# Stepwise replacements in an antibody against a BON domain-containing protein

The target is a BON domain-containing protein from a Planctomycetota bacterium.

Target sequence: MENPSHLRHELENRIRTHTGRRIRDLAIELRPERVVLRGHTSTYYLKQLAQHGVREILPHVSLENAIIVEGQASLAG

Starting antibody Fv, with VH and VL each numbered sequentially: VH: QVQLVQSGAEVKKPGASVKVSCKASGYTSTSALIHWVRQAPGQGLEWMGEILPSSGSTNYNEKFNTRVTMTRDTSTSTVYMELSSLRSEDTAVYYCVLIYHDDDVPGLHYWGQGTTVTVSS VL: DIQLTQSPSFLSASVGDRVTITCSASTSDGGIEWYQQKPGKAPKLLIYTASKLQSGVPSRFSGSGSGTEFTLTISSLQPEDFATYYCHQLSADSSTFGQGTKLEIK

The predicted pose of the binder on its target:
């Protein structure tokens, strides 16, 4: 049986390793039907790395990548 | 200084496969992403997918998903892009492109020299 | 699907002219870059994060934009600026290029 706390820890470690710990306020929600990533980062490149981190551990899970990219303000303004 | 060196030009028949290599040097980050981008003659740039060489994790453009495979060899710092079931419209220059997080610039920074693949009967 | 539409597809201008190329994105959820490509060469990054100038790129190049509309401007066109220009959007799931703008120097 998978331990949700252990799985969250593995996901957090993988993401932090890939991103050089550059996702601020990283939070991982493990829901029955999907995984949700939250946090703040400066680039879409780092958001991509976080997504790769999840896929390495959970290759087929439904993933909602809700990490907010800051500093891409030209798209919003 | 970062350098990407690709394998040489290839001539293939329709239905064959091609495997292009990209050897990366001059960086030490294990978090670099390698993108593959192609350009048909007289046409624009087309993204094919990406690989994280440290883990082998990939993300493919849906257009190529059934025909493309990206792999890596960490001992030689080399990634590969293999495209199967080749058609004449796959004739293009294929580029590998490196992004890594130690440089806060988020764009496609370092481009290989390109590999010309010609598919002709 | 993410789409980027560039305008114009072809542009002819004289040395010293101010030129503007536009890029329209189907989504605001992606970073915008601009690239220059000369014949027989790989593309070169000019602008990242829509408006930030890459190191070594002449200051006559600038980028701007808001929402889903972006521009690349060359303030005083030089002979070496003839090239094809691409906008590019990087998202978490994909990467998309505009169709390109071929700039010819009169």
């Amino acid at each position: 049986m998978e331990n949700p706390s252990h799985l969250r820890h593995e996901l957090e470690n993988r993401i932090r390793t890939h991103t050089g710990r550059r996702i601020r306020d990283l939070a991982i929600e493990l829901r029955p039907e999907r995984v949700v990533l939250r946090g703040h980062t400066s680039t879409y490149y780092l958001k991509q790395l976080a997504q790769h981190g999840v896929r390495e551990i959970l290759p087929h899970v439904s993933l909602e990548n809700a990490i907010i990219v800051e500093g891409q303000a030209s798209l919003a303004g | 200084q970062v350098q990407l060196v690709q394998s040489g030009a290839e001539v293939k028949k329709p239905g064959a496969s091609v495997k292009v290599s990209c050897k990366a040097s001059g960086y030490t980050s294990t978090s670099a992403l390698i993108h593959w981008v192609r350009q048909a003659p007289g046409q624009g740039l087309e993204w094919m997918g990406e690989i994280l060489p440290s883990s082998g994790s990939t993300n493919y453009n849906e257009k190529f998903n059934t025909r493309v495979t990206m792999t890596r060899d960490t001992s030689t710092s080399t990634v590969y892009m293999e495209l199967s079931s080749l058609r004449s419209e796959d004739t293009a220059v294929y580029y590998c492109v490196l992004i890594y997080h130690d440089d806060d610039v988020p764009g496609l920074h370092y481009w290989g020299q390109g590999t010309t693949v010609t598919v002709s009967s | 699907d993410i789409q980027l539409t560039q305008s114009p597809s072809f542009l002819s201008a004289s040395v010293g002219d101010r030129v503007t190329i536009t890029c329209s994105a189907s989504t605001s959820d992606g970073g915008i870059e601009w690239y220059q490509q000369k014949p027989g060469k790989a593309p070169k990054l000019l602008i990242y994060t829509a408006s930030k100038l890459q190191s070594g790129v002449p200051s006559r190049f600038s980028g701007s934009g808001s929402g889903t509309e972006f521009t690349l401007t060359i303030s005083s066109l030089q002979p070496e600026d003839f090239a094809t220009y691409y906008c590019h959007q990087l998202s978490a799931d994909s990467s998309t290029f505009g169709q390109g703008t071929k700039l010819e120097i009169k």

All structures and outcomes here are computed predictions, and none has been tested in the laboratory.

## Step 1: VH Leu33→Phe, VH Glu50→Asp and VL Ser91→Val

Combining VH Leu33→Phe, VH Glu50→Asp and VL Ser91→Val is computed to be highly unfavorable, so the starting design remains the running best. Originally, VH Leu33 rests against target Tyr45, Gln48, Leu49 and His52, VH Glu50 hydrogen-bonds to Gln48 and His52, and VL Ser91 grazes Tyr44 and Gln48. The variant cannot be placed reliably on the target. A bulkier ring may crowd this helix, or a shorter acid may miss its partners.

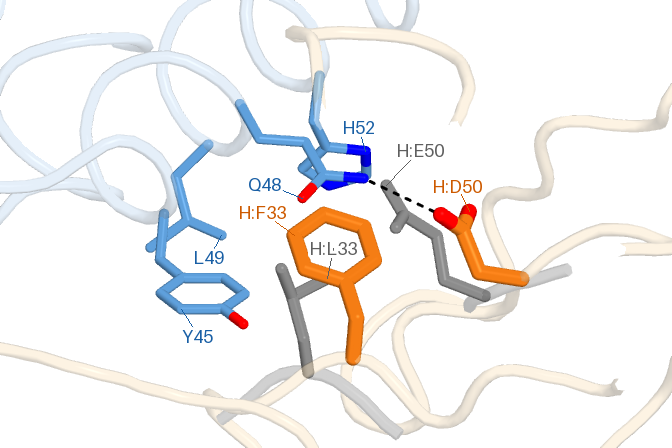
VH Leu33→Phe and Glu50→Asp near target Tyr45, Gln48, Leu49 and His52, with old side chains gray, new ones orange and target residues blue. Only one of the repeated predictions is pictured each time, with dashes for its possible hydrogen bonds; the text follows the consensus of the predictions, so the two can differ.

## Step 2: VH Tyr100→Thr and Val105→Gly

With VH Tyr100→Thr and Val105→Gly, the modelled interface improves, and this design becomes the running best. VH Thr100 gives up the tyrosine's faint contact with target Tyr45, while VH Gly105 brushes Thr43, where valine had no stable partner. VL Thr49 also reaches target Gly71. These small shifts explain little, though smaller residues may let CDR-H3, the third VH binding loop, settle more comfortably.

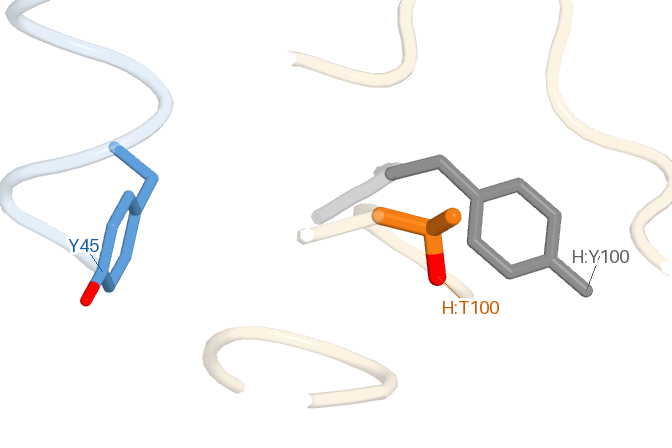
VH Tyr100→Thr beside target Tyr45.

## Step 3: VH Ser31→Gly, Thr100→Tyr and His101→Phe

Together, VH Ser31→Gly, Thr100→Tyr and His101→Phe are expected to hurt, and the set is dropped. VH Phe101 adds target Arg22 and Thr43 to the histidine's contacts with Tyr45 and Leu46. VH position 31 still skims target His18 and Leu49, and VH position 100 stays unengaged. Meanwhile, VL Leu90 and Ser91 lose hold of target Gln48. Wider contact at one position does not guarantee a better whole.

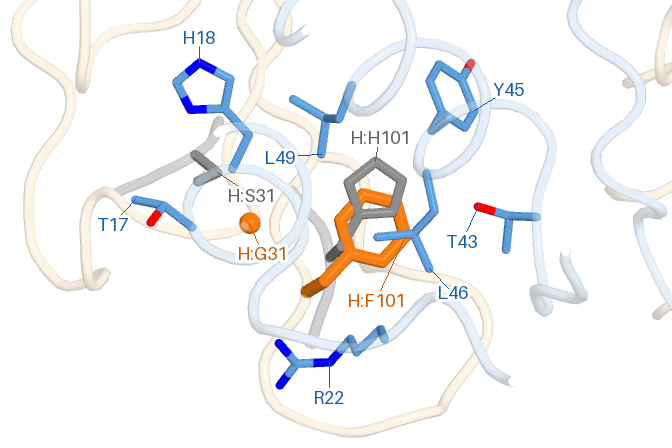
VH His101→Phe and Ser31→Gly near target His18, Arg22, Tyr45 and Leu46.

## Step 4: VH Ser31→Gly

For VH Ser31→Gly alone, predicted affinity increases, and the replacement joins the running best. Where serine only skimmed target His18 and Leu49, glycine forms a backbone hydrogen bond to Tyr45. VH His101 also bonds to the backbone of target His18 and meets Thr19, perhaps because there is now more room. The VL contacts with target Gln48 vanish here too, so step 3's setback more likely involves its other replacements.

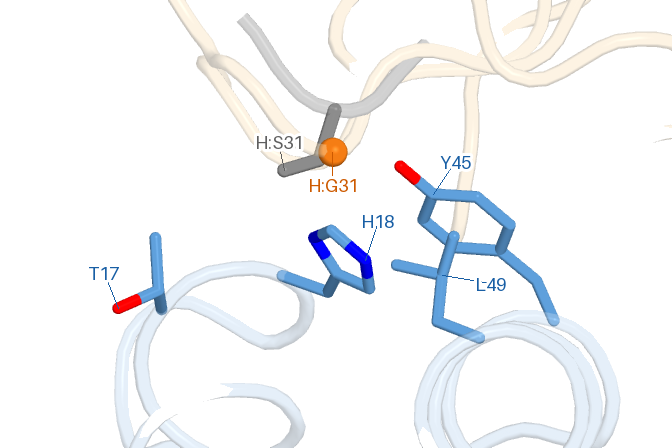
VH Ser31→Gly near target Thr17, His18, Tyr45 and Leu49.

## Step 5: VL Gly31→Ser and Thr49→Ser

The pair VL Gly31→Ser and Thr49→Ser is far inferior by the score and is discarded. VL Thr49 lies against target Gln72, a contact that serine, one methyl group smaller, loses. VL Ser31 keeps glycine's light touch on target Tyr44 but not on Gln72. VH His101 also loses target His18 and Thr19, suggesting that small VL changes can shift the whole fit.

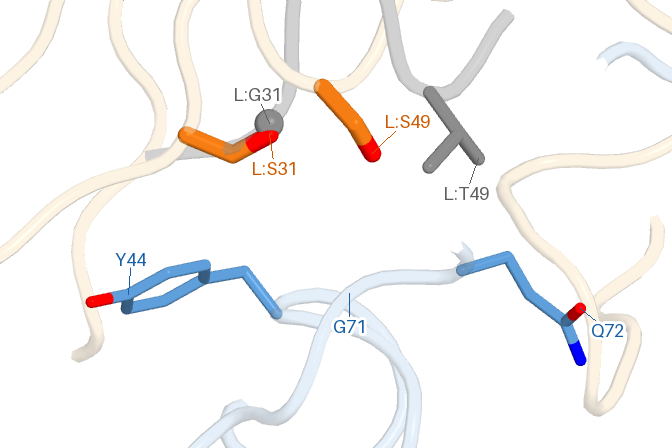
VL Thr49→Ser and Gly31→Ser near target Tyr44, Gly71 and Gln72.

## Step 6: VH Pro53→Ile, His101→Phe and Gly107→Ile

VH Pro53→Ile, His101→Phe and Gly107→Ile are jointly computed to be favorable, and all enter the running best. VH Phe101 gives up histidine's hydrogen bonds to target His18, Arg22 and Tyr45 and lies across Thr19, Gly20, Arg22 and Leu46. VH Ile107 covers target Thr43 and Tyr45, which glycine did not engage, and the backbones of VH Asp103 and Gly105 now bond to Arg22. VH position 53 has no lasting contact before or after.

Nonpolar packing plausibly outweighs the lost bonds, although no single replacement can be credited. VH Phe101 also appeared in step 3, so its value may depend on its neighbors.

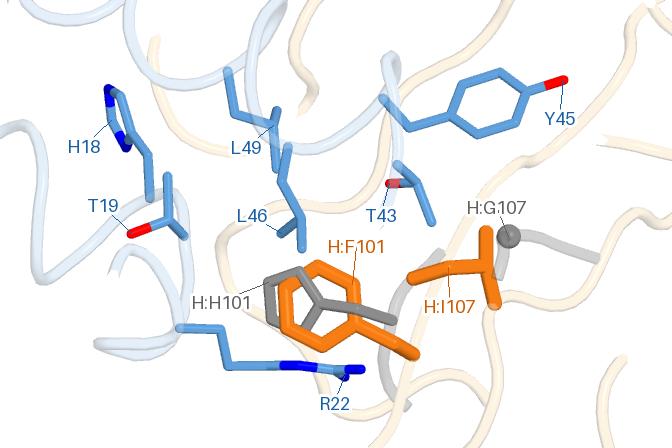
VH His101→Phe and Gly107→Ile among target Thr19, Arg22, Thr43, Tyr45 and Leu46.

## Step 7: VH Asn59→Asp

Predicted affinity decreases with VH Asn59→Asp, so asparagine stays. Both side chains make only glancing contact with target His52. The contacts do not explain the decline, though the added negative charge may be a cost.

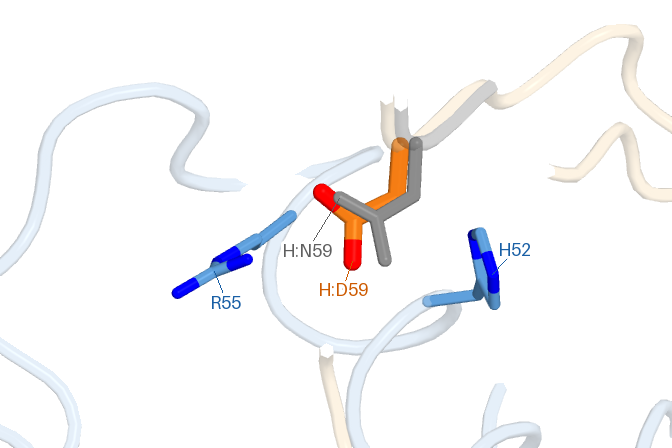
VH Asn59→Asp near target His52 and Arg55.

## Step 8: VH Gly31→Leu

After VH Gly31→Leu, the modelled interface deteriorates, and glycine is retained. Glycine now only grazes target His18 and Leu49, whereas leucine presses on Thr19 and Gly20, exactly the contacts that VH Phe101 loses. VH Thr30 also loses its hydrogen bond to the backbone of target Thr17. Leucine appears to compete with its own neighbors for space.

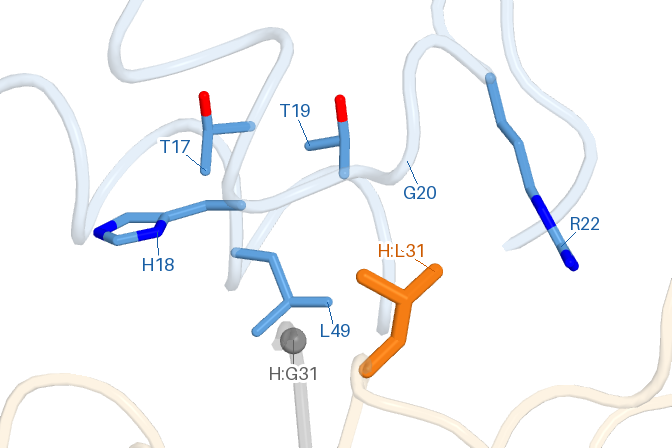
VH Gly31→Leu near target Thr17, His18, Thr19 and Gly20.

## Step 9: VH Asp103→Gln

VH Asp103→Gln leaves predicted affinity about level, and the running best is unchanged. The backbone hydrogen bond to target Arg22 disappears with nothing in its place. Neither that bond nor the negative charge seems essential.

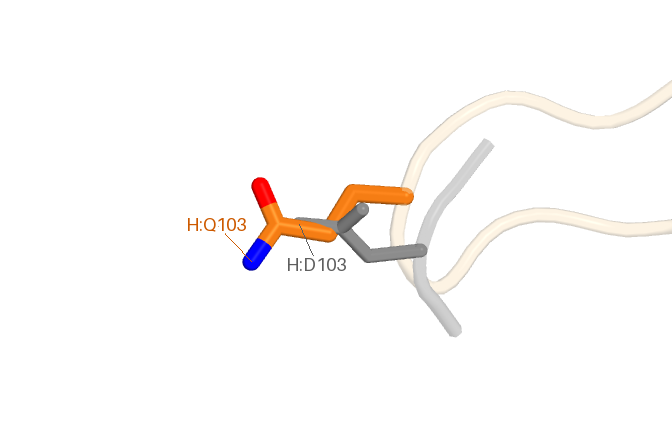
VH Asp103→Gln, with no target residue close enough to be drawn.

## Step 10: VH Leu33→Trp and VL Ala92→Asp

Pairing VH Leu33→Trp with VL Ala92→Asp is expected to hurt badly, and neither is kept. In the running best, VH Leu33 fits against target Gln48 and Leu49, and VL Ala92 against Lys47. The variant has no dependable binding geometry. As in step 1, an aromatic ring at VH position 33 accompanies this loss, which suggests crowding without isolating the cause.

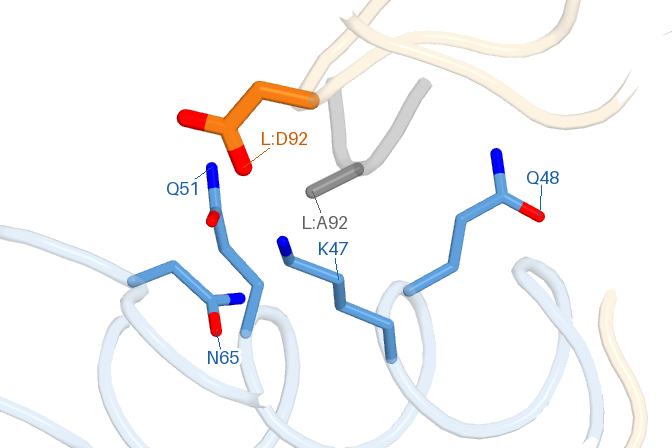
VL Ala92→Asp, laid onto the earlier design's pose, near target Lys47, Gln48, Gln51 and Asn65.

## Step 11: VL Glu33→Phe

VL Glu33→Phe is computed to be roughly neutral and is not adopted. Neither residue engages the target consistently. Nearby, VL Asp29 gains a hydrogen bond to target Tyr44 and a salt bridge to Lys47, while VL Ile32 and Ala50 lose contacts with Gln72. These changes may cancel out.

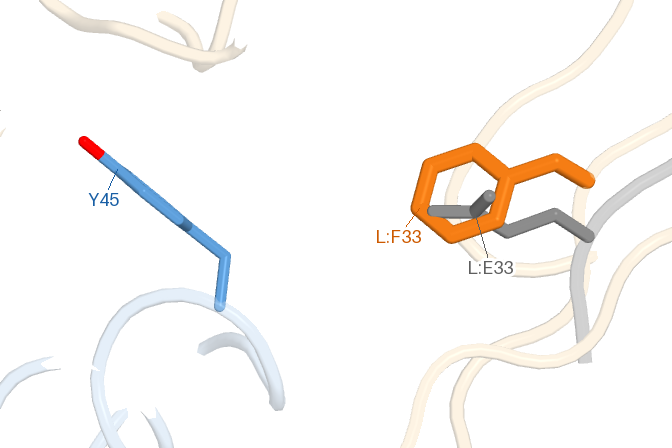
VL Glu33→Phe near target Tyr45.

## Step 12: VL Gly31→Trp

The VL Gly31→Trp variant is inferior by the score, so glycine remains. Glycine brushes target Tyr44 and Gln72, whereas tryptophan spreads over Ser42, Thr43, Tyr44 and Val69. However, VL Lys52 loses its bond to the backbone of target Glu70, and VL Phe70 parts from Gln72. The large ring may push the target's C-terminal loop away from VL.

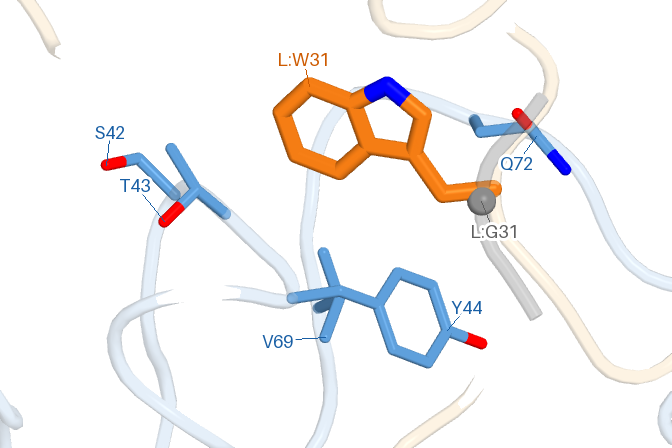
VL Gly31→Trp among target Ser42, Thr43, Tyr44, Val69 and Gln72.

## Step 13: VH Gly105→Asn, VL Asp29→Ile and VL Ile32→Val

With VH Gly105→Asn, VL Asp29→Ile and VL Ile32→Val, predicted affinity decreases sharply, and the running best stands. Backbone hydrogen bonds disappear from VH positions 103 and 105 to target Arg22, and from VL positions 30 and 32 to Gln72. VL Ile29 still grazes target Tyr44 but no longer Lys47. Loosening two separate regions at once may explain the size of the drop.

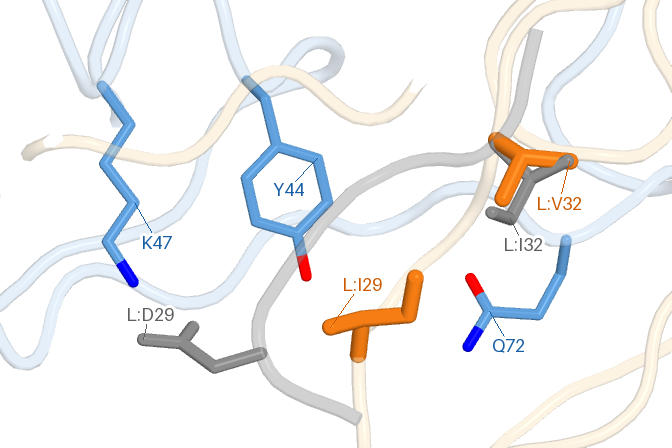
VL Asp29→Ile and Ile32→Val near target Tyr44, Lys47 and Gln72.

## Step 14: VH Phe101→Glu

Under VH Phe101→Glu, the modelled interface deteriorates severely, and phenylalanine is kept. Glutamate forms a salt bridge with target Arg22 and touches Tyr45, but abandons the ring's packing on Thr19, Gly20 and Leu46. The backbone bonds from VH Asp103 and Gly105 to target Arg22 also go. Charge pairing appears to be a poor substitute for covering this surface.

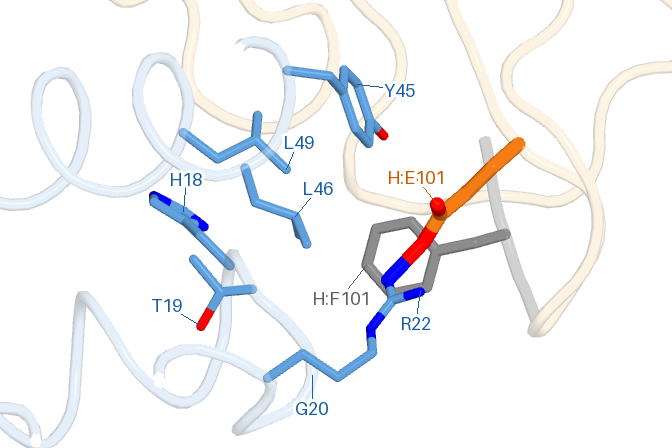
VH Phe101→Glu near target Thr19, Gly20, Arg22, Tyr45 and Leu46.

## Step 15: VH Leu52→Ile, Ser57→Phe and Asp104→Pro

The combination of VH Leu52→Ile, Ser57→Phe and Asp104→Pro is computed to be unfavorable and is set aside. VH Ile52 adds target Leu49 to leucine's contacts with His18 and His52. VH Phe57 reaches target Arg55 but cannot make serine's hydrogen bond to His52. VH position 104 still only grazes target Arg22, and VH Asp103 loses its bond there. The extra packing may not repay these polar losses.

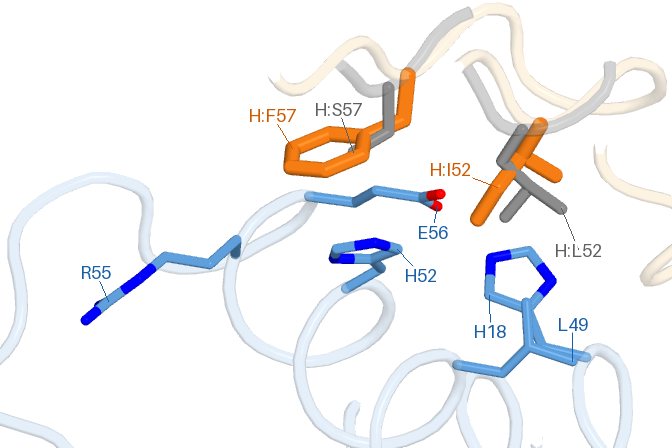
VH Leu52→Ile and Ser57→Phe near target His18, Leu49, His52, Arg55 and Glu56.

## Step 16: VH Thr58→Ala, VH Ile107→Gly and VL Ala92→Glu

Predicted affinity decreases when VH Thr58→Ala, VH Ile107→Gly and VL Ala92→Glu are combined, so none carries forward. VL Glu92 extends beyond target Lys47 to Gln51 and Asn65, and VH position 58 remains marginal to His52. VH Gly107 loses isoleucine's contacts with target Thr43 and Tyr45, while VH hydrogen bonds to Arg22 and Gln48 also break. This fits a useful role for VH Ile107, without proving it.

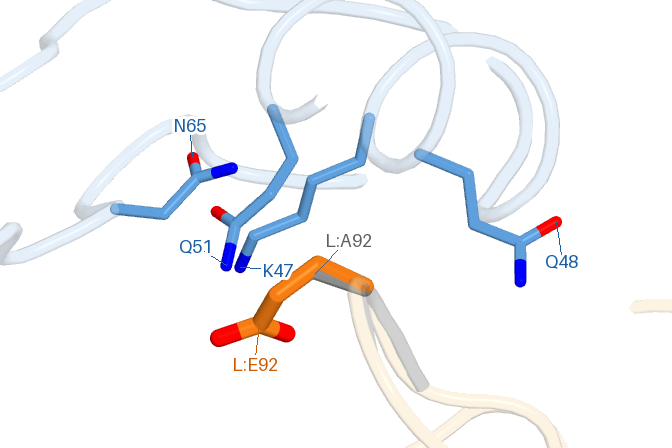
VL Ala92→Glu near target Lys47, Gln48, Gln51 and Asn65.

## Step 17: VH Gly105→Asp and His109→Ile

VH Gly105→Asp with His109→Ile is about equal by the score, leaving the running best in place. VH Asp105 exchanges glycine's backbone bond to target Arg22 for a slight touch, and VH position 109 stays unengaged. VH Pro106 gains target Ser42 and Thr43, perhaps compensating. Glycine thus seems dispensable at VH position 105, hinting that the VL replacements mattered in step 13.

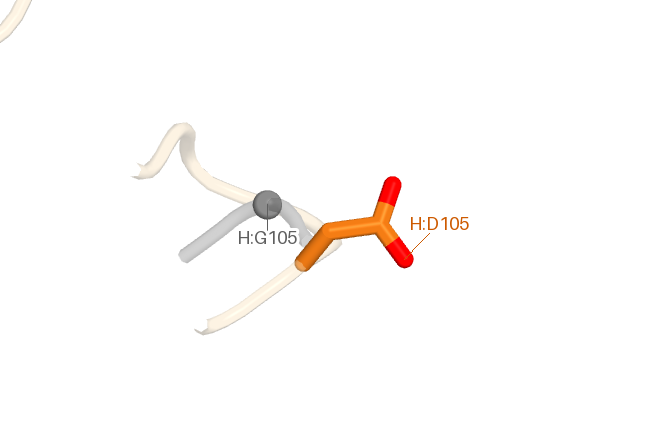
VH Gly105→Asp, with no target residue near enough to be shown.

## Step 18: VH Phe101→Leu and VL Gly31→Ser

VH Phe101→Leu plus VL Gly31→Ser is expected to hurt greatly, and both are rejected. VH Leu101 contacts target Arg22 and Tyr45 but misses Thr19, Gly20 and Leu46. VL Ser31 leans more firmly on target Tyr44 than glycine did, while VL Gly30, Ile32 and Ala50 lose contacts with Gln72. Either replacement could be responsible, since each echoes an earlier setback.

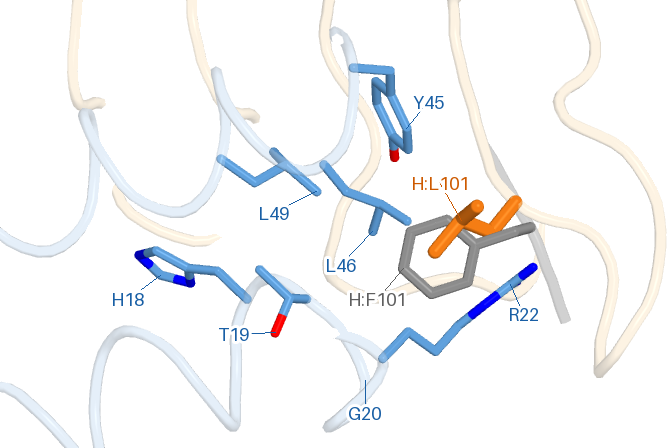
VH Phe101→Leu near target Thr19, Gly20, Arg22, Tyr45 and Leu46.

## The final design

The overall best is the design from step 6, far superior to the start by the score and with a confidently predicted interface. It carries VH Ser31→Gly, Pro53→Ile, Tyr100→Thr, His101→Phe, Val105→Gly and Gly107→Ile, with VL unchanged.

Final sequence: VH: QVQLVQSGAEVKKPGASVKVSCKASGYTSTGALIHWVRQAPGQGLEWMGEILISSGSTNYNEKFNTRVTMTRDTSTSTVYMELSSLRSEDTAVYYCVLITFDDDGPILHYWGQGTTVTVSS VL: DIQLTQSPSFLSASVGDRVTITCSASTSDGGIEWYQQKPGKAPKLLIYTASKLQSGVPSRFSGSGSGTEFTLTISSLQPEDFATYYCHQLSADSSTFGQGTKLEIK

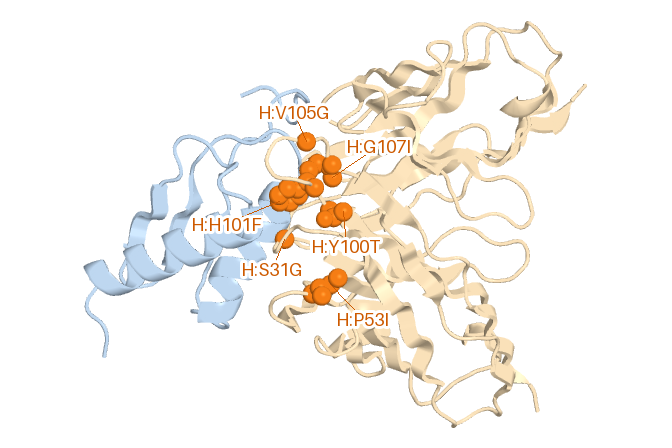
The whole final complex, with the target pale blue, the antibody pale orange and side chains that differ from the start as orange spheres.

## What this target wants from a binder

The predictions favor an aromatic ring at VH position 101, covering target Thr19, Gly20, Arg22 and Leu46, with glycine at VH position 31 leaving it room. The best design pairs these with nonpolar VH Ile99 and Ile107 against target Tyr45, and a small threonine at VH position 100.

Along the target helix from Tyr44 to Glu56, the favored pattern combines aliphatic packing from VH Leu33, VH Leu52, VL Leu90 and VL Ala92 with hydrogen bonds from VH Glu50, Ser55 and Ser57. Around target Gln72, the models prefer the original VL arrangement: Gly31, backbone bonds from Gly30, Ile32 and Ala50, and packing from Thr49 and Phe70.

The predictions argue against bulk at position 31 of either chain and acids at VH positions 59 and 101. Aromatic rings at VH position 33 are also suspect, though they appear only in combinations. VH positions 103, 105 and 109 and VL position 33 look more tolerant. Throughout, a new contact is a poor bargain in these models when it displaces those its neighbors already make.